Engineer: The target is the aspartate carbamoyltransferase regulatory subunit C-terminal domain-containing protein from Clostridium.

Target sequence: MLMINVVDEKFEKKDLKKDLPDKLENIIKCKNPRCITSVETYVSHIFYAIDKEKGEYKCRYCDEIYRVMEE

Starting minibinder sequence: SRLRRLADEFVRLVDRPNMVALSKKGKDLFKNNVRDAVAPYVSPSRAARDLKNISRQIRRLREDVGNSDAVAFVFYAMMISIVSRMIRIAEALQ

In silico complex, binder last:
């Protein structure tokens, strides 16, 4: 079985970092057990960018920091 | 203690029958987090930090509902008021 995504293979890593969004909604989940989003299924998992070059994001509710990209 | 009495007030508010903005799990989360923050062996600085985090989460929930659910908005505002008083006490003890 072959999965082919030629367009994705042509993007430079530098360009992908520049295109990172300011806000993530329901893309990643907050894993902090003290966060309301870990127990309320109808509250969206929202993160705001704090350092796009490092891929660092902060949970809207509990401020837990996550990285979405290595380095 | 004054912090414990405020924590009990918070629990009673969350447990009111018309507080339907949160599920049982969401209510238990906030009640447990508030009681943990004011446990006897928790330092005032840790208590203030944890209570501020709880307040932030409730404030964001209030922002999410805005004027679309007035009952939820008022309940979140009352929860924030109690936690804010707890924060002031914890900060005064530092």
């Amino acid at each position: 079985m072959l999965m082919i995504n030629v367009v994705d293979e042509k993007f430079e890593k530098k360009d992908l970092k520049k295109d990172l969004p300011d806000k993530l909604e329901n893309i990643i989940k907050c894993k902090n057990p003290r966060c309301i989003t870990s127990v309320e299924t109808y509250v969206s998992h929202i993160f705001y960018a704090i350092d796009k070059e490092k891929g660092e994001y902060k949970c809207r509710y509990c401020d837990e920091i996550y990285r979405v990209m290595e380095e | 203690s004054r912090l414990r009495r405020l924590a009990d007030e918070f629990v009673r508010l969350v447990d009111r029958p018309n507080m339907v903005a949160l599920s049982k799990k969401g209510k238990d989360l906030f009640k447990n987090n508030v009681r943990d923050a004011v446990a006897p062996y928790v330092s005032p600085s840790r208590a203030a930090r944890d209570l501020k985090n709880i307040s932030r989460q409730i404030r964001r929930l209030r922002e999410d509902v805005g004027n679309s659910d007035a009952v939820a908005f008022v309940f979140y505002a009352m929860m924030i008021s109690i936690v804010s008083r707890m924060i002031r006490i914890a900060e005064a003890l530092q």

Analyst: All structures and binding effects discussed here are computed predictions, not measurements.

Engineer: The first trial is Ser23Asn/Arg60Asp in the binder. Loop residue Ser23 hydrogen-bonds to target Glu40, while Arg60, in helix 3, lies against the target's own Arg60 and Tyr61. What happens?

Analyst: Predicted binding is greatly reduced, so the starting design remains the reference. No reliable pose emerges. Removing a like-charge pairing sounds helpful, but binder Arg60 also hydrogen-bonds to the target backbone, and either replacement could be responsible.

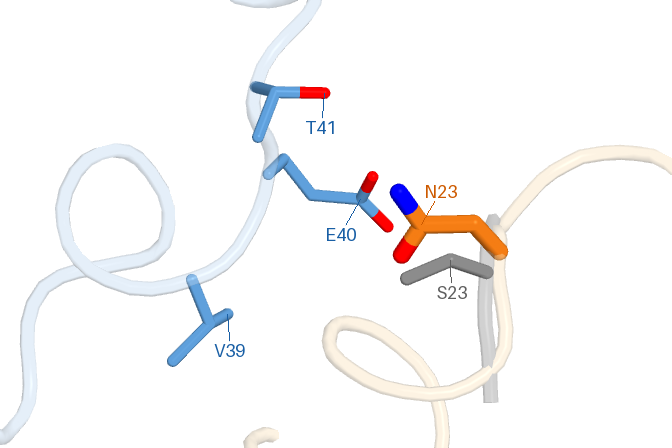
Ser23Asn overlaid on the earlier pose near target Val39, Glu40 and Thr41, with the old side chain gray, the new one orange and target residues blue. These views use one predicted model apiece and draw its polar contacts as dashes; some don't hold up in repeat predictions, and the text doesn't count them.

Engineer: What about Leu29Asp/Arg60Tyr? Binder Leu29, in helix 2, rests on target Arg34, Ile36 and Val39, and binder Arg60 meets target Arg60 and Tyr61.

Analyst: The predicted effect is strongly negative, again without a trustworthy pose. A carboxylate against Ile36 and Val39 is probably costly, though the tyrosine may contribute too.

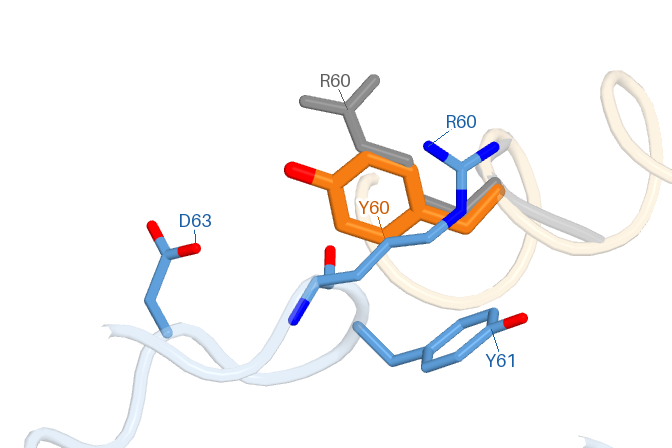
Arg60Tyr overlaid on the earlier pose, with target Arg60, Tyr61 and Asp63.

Engineer: Next is Lys25Ala/Asn33Leu, both in helix 2. Lys25 only grazes target Val39, while Asn33 lies against target Arg34 and hydrogen-bonds to it.

Analyst: Predicted binding is improved, and this becomes the reference. Ala25 still grazes Val39, and Leu33 keeps the packing without the hydrogen bonds. Arg34's salt bridge switches from binder Asp36 to binder Asp50. Leucine may suit the arginine's hydrocarbon stem, but neither replacement can be credited alone.

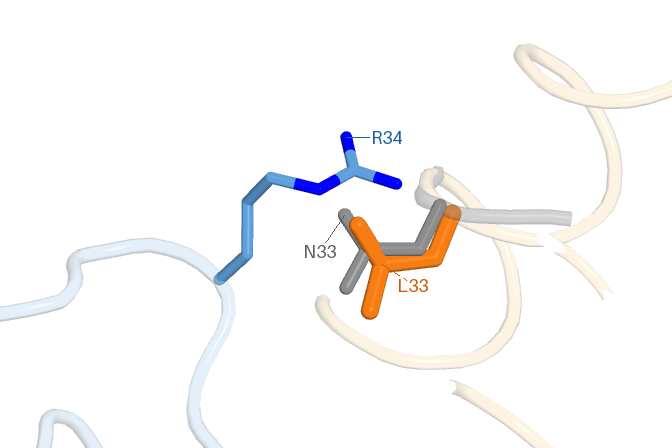
Asn33Leu beside target Arg34.

Engineer: How does Leu29Phe fare, where the leucine touches target Arg34, Ile36 and Val39?

Analyst: It is computed to be favorable and is carried into the reference. Phe29 keeps those partners and adds target Cys35, although binder Leu61 loses contact with Ile36. The broad ring likely covers this largely nonpolar patch more fully.

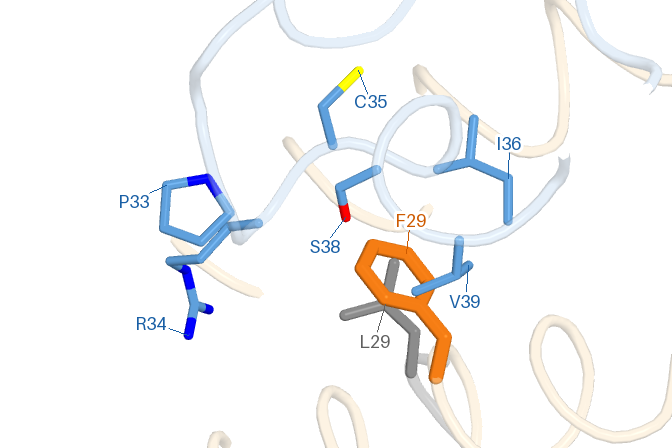
Leu29Phe with target Pro33, Arg34, Cys35, Ile36, Ser38 and Val39.

Engineer: And Leu33Trp/Asn67Asp? Leu33 sits against target Arg34, and Asn67 is a binder loop residue with no lasting target contact.

Analyst: The predicted effect is negative. Trp33 lies on Arg34, and Asp67 stays clear of the target. Arg34's salt bridge returns from binder Asp50 to Asp36, and binder Asn53 loses its hydrogen bond to the backbone of target Cys62, which might account for the decline.

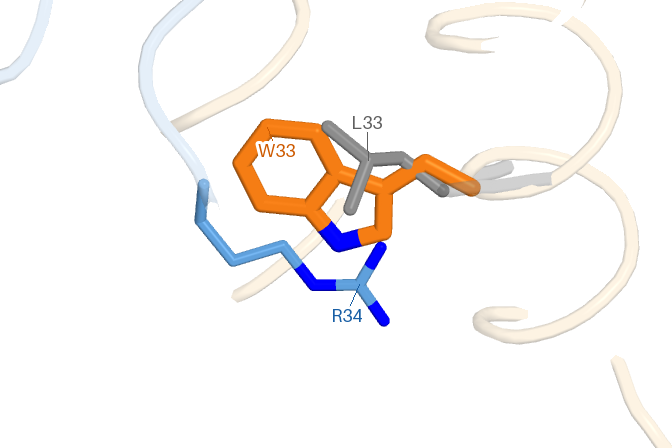
Leu33Trp next to target Arg34.

Engineer: Take Phe30Ile/Leu33Ile, in helix 2. Phe30 contacts target Ile36, and Leu33 contacts target Arg34.

Analyst: Predicted binding is sharply reduced. Ile30 still meets Ile36 and binder Phe29 gains target Pro33, but Ile33 hardly reaches Arg34. Side chains branched close to the backbone may fit this helix face poorly, though the two effects cannot be separated.

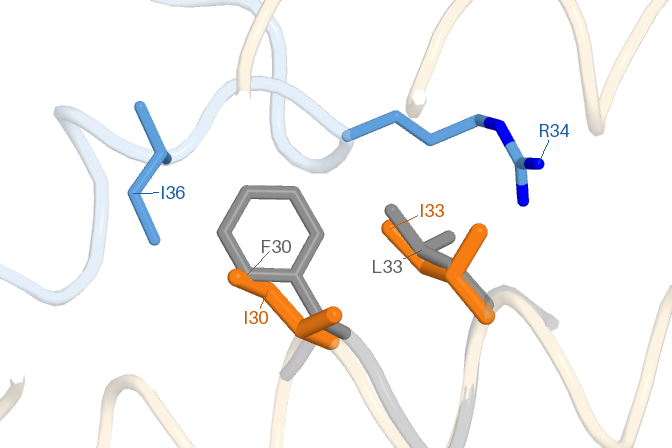
Phe30Ile/Leu33Ile with target Arg34 and Ile36.

Engineer: What does Leu33Trp do alone, replacing the leucine on target Arg34?

Analyst: It is computed to be unfavorable. Trp33 packs against Arg34, with the same salt-bridge switch and the same lost Asn53 hydrogen bond as before. Those shifts therefore do not require Asn67Asp, and probably reflect the bulkier ring.

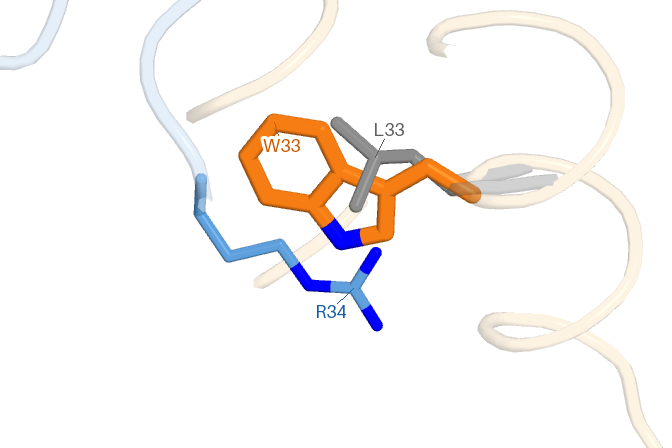
Leu33Trp and target Arg34.

Engineer: Then Ser23Thr. The serine makes hydrogen bonds with target Glu40, including one through the backbone.

Analyst: Predicted binding is much reduced. Thr23 preserves that bonding and adds packing against Glu40, so the contacts offer no clear explanation. The loop may have little room for an extra methyl group.

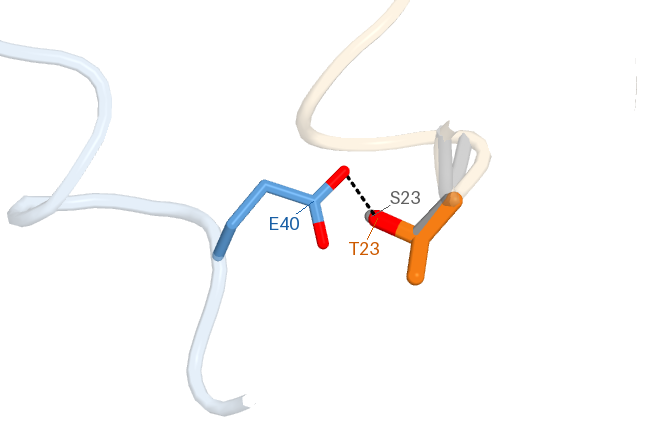
Ser23Thr beside target Glu40.

Engineer: What about Leu22Tyr, in the same loop? Leu22 leans on target Glu40.

Analyst: The predicted effect is strongly negative. Tyr22 only skims Glu40, although binder Leu61 picks up target Ile36 and Tyr61. The rigid ring probably cannot settle where leucine does.

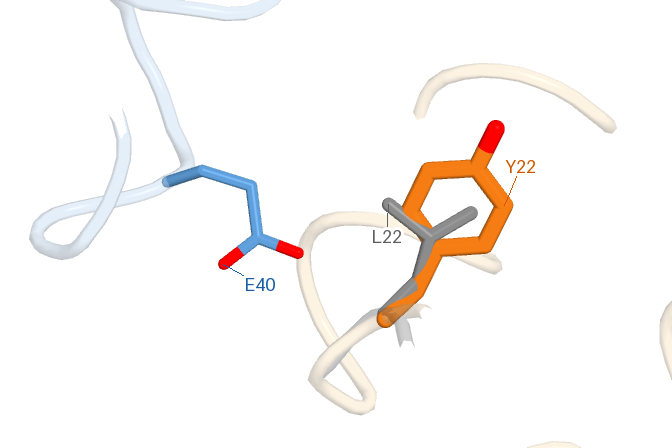
Leu22Tyr beside target Glu40.

Engineer: Consider Glu63Trp, in helix 3. Binder Glu63 forms a salt bridge with target Arg60.

Analyst: Predicted binding is reduced. Trp63 makes scant contact with that arginine. Binder Arg60 moves its charge away from target Arg60 and pairs with target Asp63, and binder Leu61 gains target Tyr61, but these gains apparently do not repay the lost salt bridge.

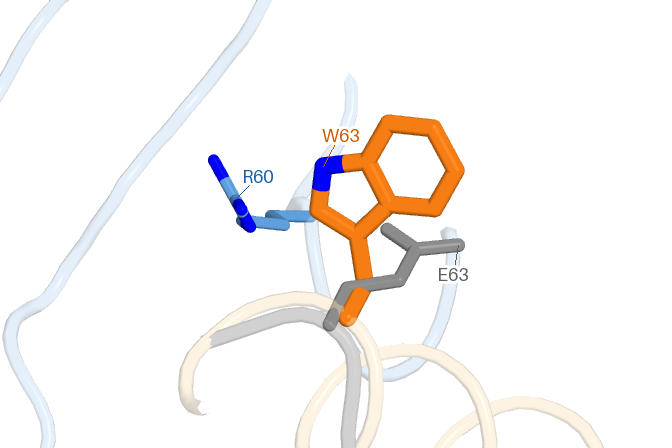
Glu63Trp near target Arg60.

Engineer: How about Ser23Thr/Ala70Pro? Ser23 bonds to target Glu40, while Ala70, in helix 4, has no persistent target contact.

Analyst: The pair is computed to be highly unfavorable. Thr23 keeps the hydrogen bonds and presses on target Glu40 and Tyr42, while Pro70 stays off the interface. Threonine alone already brings a large predicted loss, so the proline need not be the cause.

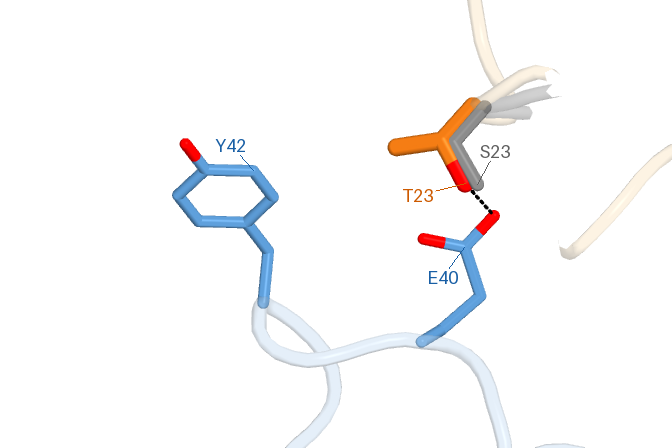
Ser23Thr with target Glu40 and Tyr42.

Engineer: Next comes Leu22Phe/Phe29Tyr. Leu22 touches target Glu40, and Phe29 covers target Arg34, Cys35, Ile36 and Val39.

Analyst: Predicted binding is greatly reduced, and the binder has no dependable placement. Another ring at position 22 is suspect given the tyrosine result there, but the new hydroxyl at 29 could also matter.

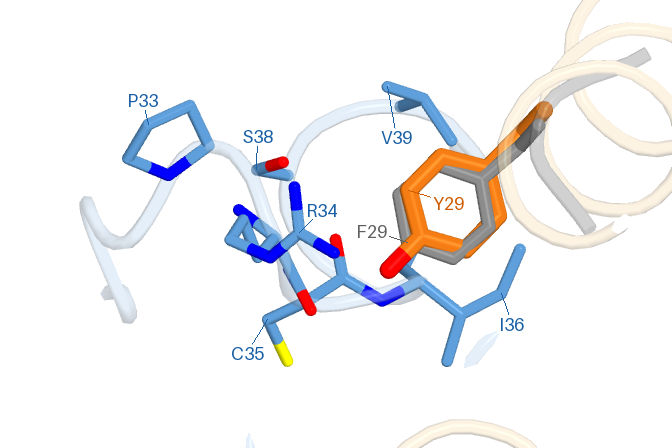
Phe29Tyr with target Pro33, Arg34, Cys35, Ile36, Ser38 and Val39.

Engineer: And Leu33Trp/Val74Ala? Leu33 rests against target Arg34, and Val74, in helix 4, makes no regular contact with the target.

Analyst: The predicted effect is positive, and both replacements enter the reference. Ala74 remains off the interface, and the contacts change just as with Leu33Trp alone, so they do not explain the reversal. Alanine makes the difference in this background, perhaps by easing packing within the binder, but its effect without tryptophan is unknown.

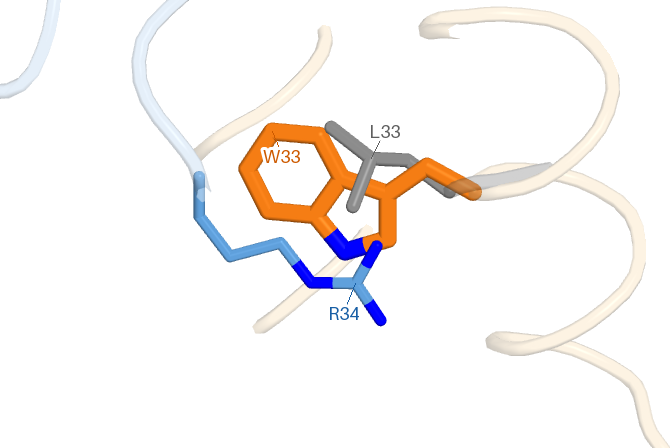
Leu33Trp alongside target Arg34.

Engineer: What of Ser23Ile/Gln57Arg? Ser23 bonds to target Glu40. Gln57, in helix 3, hydrogen-bonds to the backbone of target Arg34 and Ile36 and nestles against Cys35, Tyr61 and Cys62.

Analyst: This is computed to be very unfavorable, with no credible pose. Isoleucine removes the serine hydroxyl, and arginine puts a long, charged group where an amide fits the target backbone. Either could disrupt the interface.

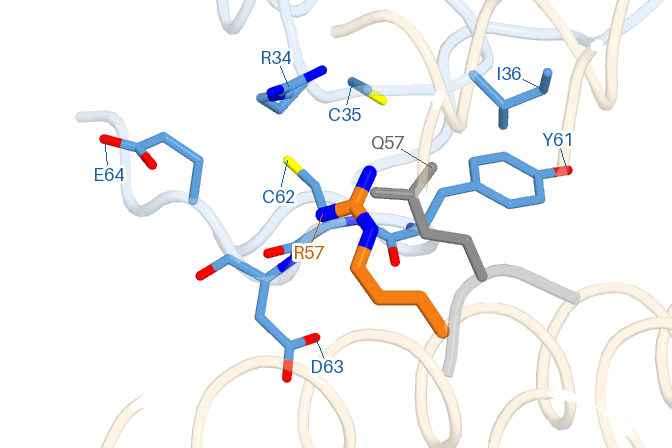
Gln57Arg overlaid on the earlier pose, with target Arg34, Cys35, Ile36, Tyr61, Cys62, Asp63 and Glu64.

Engineer: How does Phe29Tyr do alone, on the patch formed by target Arg34, Cys35, Ile36 and Val39?

Analyst: Predicted binding is reduced. Tyr29 retains the packing and even hydrogen-bonds to the backbone of Arg34, Cys35 and Ile36. Stripping water from its hydroxyl may cost more than those bonds return.

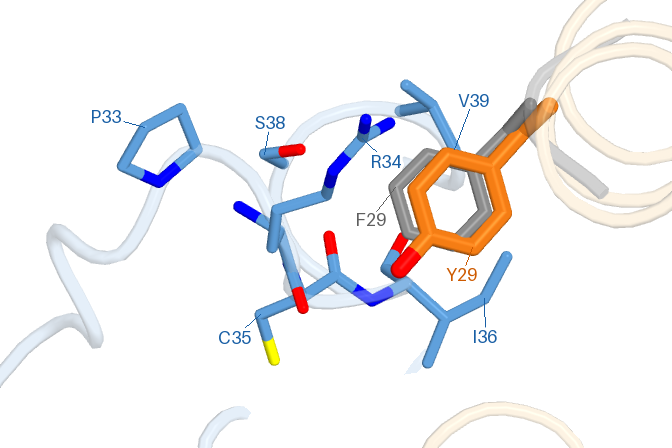
Phe29Tyr among target Pro33, Arg34, Cys35, Ile36, Ser38 and Val39.

Engineer: Now Asp64Tyr, in helix 3. Binder Asp64 forms a salt bridge with target Arg60, and both touches and hydrogen-bonds to target Tyr61.

Analyst: The predicted effect is strongly negative. Tyr64 lies against target Val43, Ile46 and Tyr61 and hydrogen-bonds to Ser44, while binder Ala21 and Arg60 gain polar contacts. Yet both of the aspartate's polar links are gone, and they likely matter more than the new contacts.

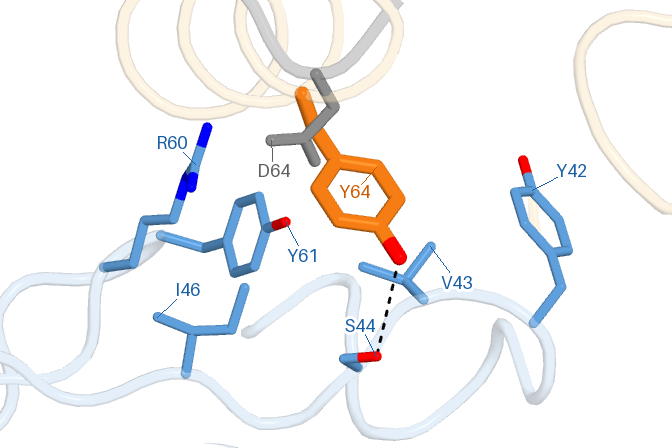
Asp64Tyr with target Tyr42, Val43, Ser44, Ile46, Arg60 and Tyr61.

Engineer: What happens with Phe30Lys/Glu63Lys? Phe30 sits on target Ile36, and binder Glu63 pairs with target Arg60.

Analyst: Predicted binding is severely reduced, and no convincing pose is found. One lysine brings charge to a hydrophobic contact, and the other would turn attraction into repulsion. Both are plausible causes.

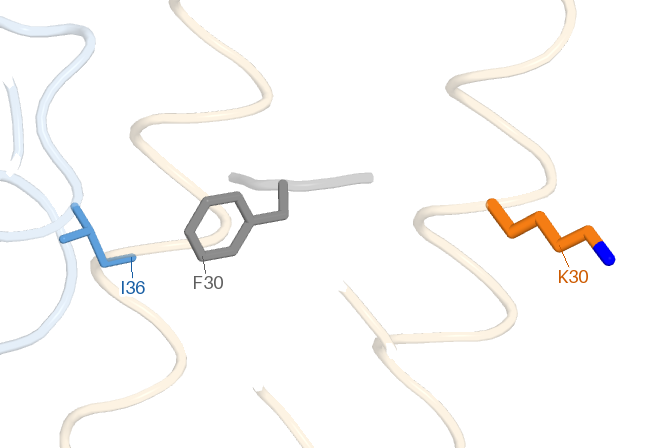
Phe30Lys overlaid on the earlier pose beside target Ile36.

Engineer: And Leu22Tyr on the current reference, where Leu22 still rests on target Glu40?

Analyst: Once more it is computed to be highly unfavorable. Tyr22 scarcely meets Glu40, while binder Leu61 gains target Tyr61. The repeat suggests that the ring fits poorly in either background.

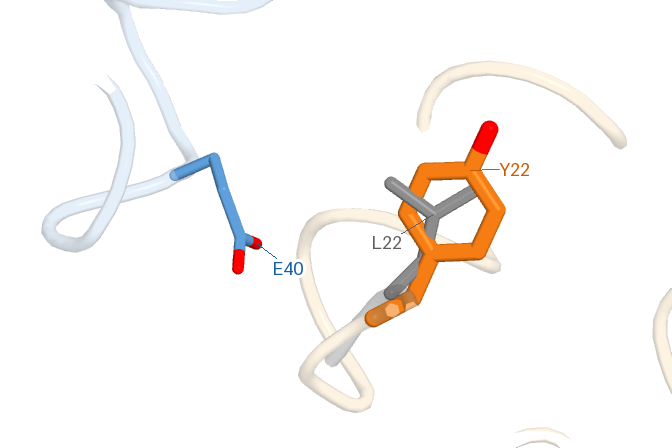
Leu22Tyr next to target Glu40.

Engineer: Which design is best overall?

Analyst: The one carrying Lys25Ala/Leu29Phe/Asn33Trp/Val74Ala relative to the start. Its predicted binding is greatly improved, and its interface is modelled with confidence.

Final sequence: SRLRRLADEFVRLVDRPNMVALSKAGKDFFKNWVRDAVAPYVSPSRAARDLKNISRQIRRLREDVGNSDAVAFAFYAMMISIVSRMIRIAEALQ

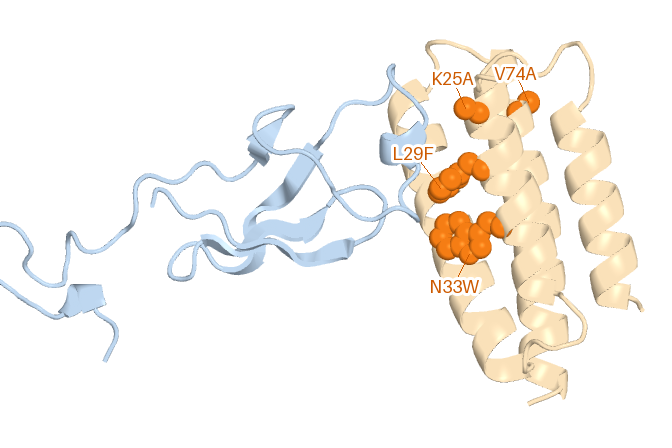
The whole final complex, with the target pale blue, the binder pale orange and side chains that differ from the start as orange spheres.

Engineer: So what does this target want from a binder?

Analyst: The predictions favor nonpolar cover from helix 2 over target Arg34 to Val39, with phenylalanine at binder position 29 and Phe30 retained against Ile36. Position 33 can take leucine, or tryptophan when accompanied by Ala74, while binder Asp36 pairs with target Arg34 in the best design. At target Glu40, they favor binder Leu22 and the small, hydrogen-bonding Ser23.

In helix 3, they favor acidic side chains at binder positions 63 and 64, facing target Arg60. Binder Gln57 and Arg60 hydrogen-bond to the target backbone and seem worth keeping, though they change only in paired trials. Binder Arg56 pairs with target Asp63, and binder Leu61 rests on target Val43, but neither is varied.

The predictions argue against rings at binder position 22, larger side chains at 23, polar groups at 29, and trading the acids at 63 and 64 for aromatics, even when that adds contacts.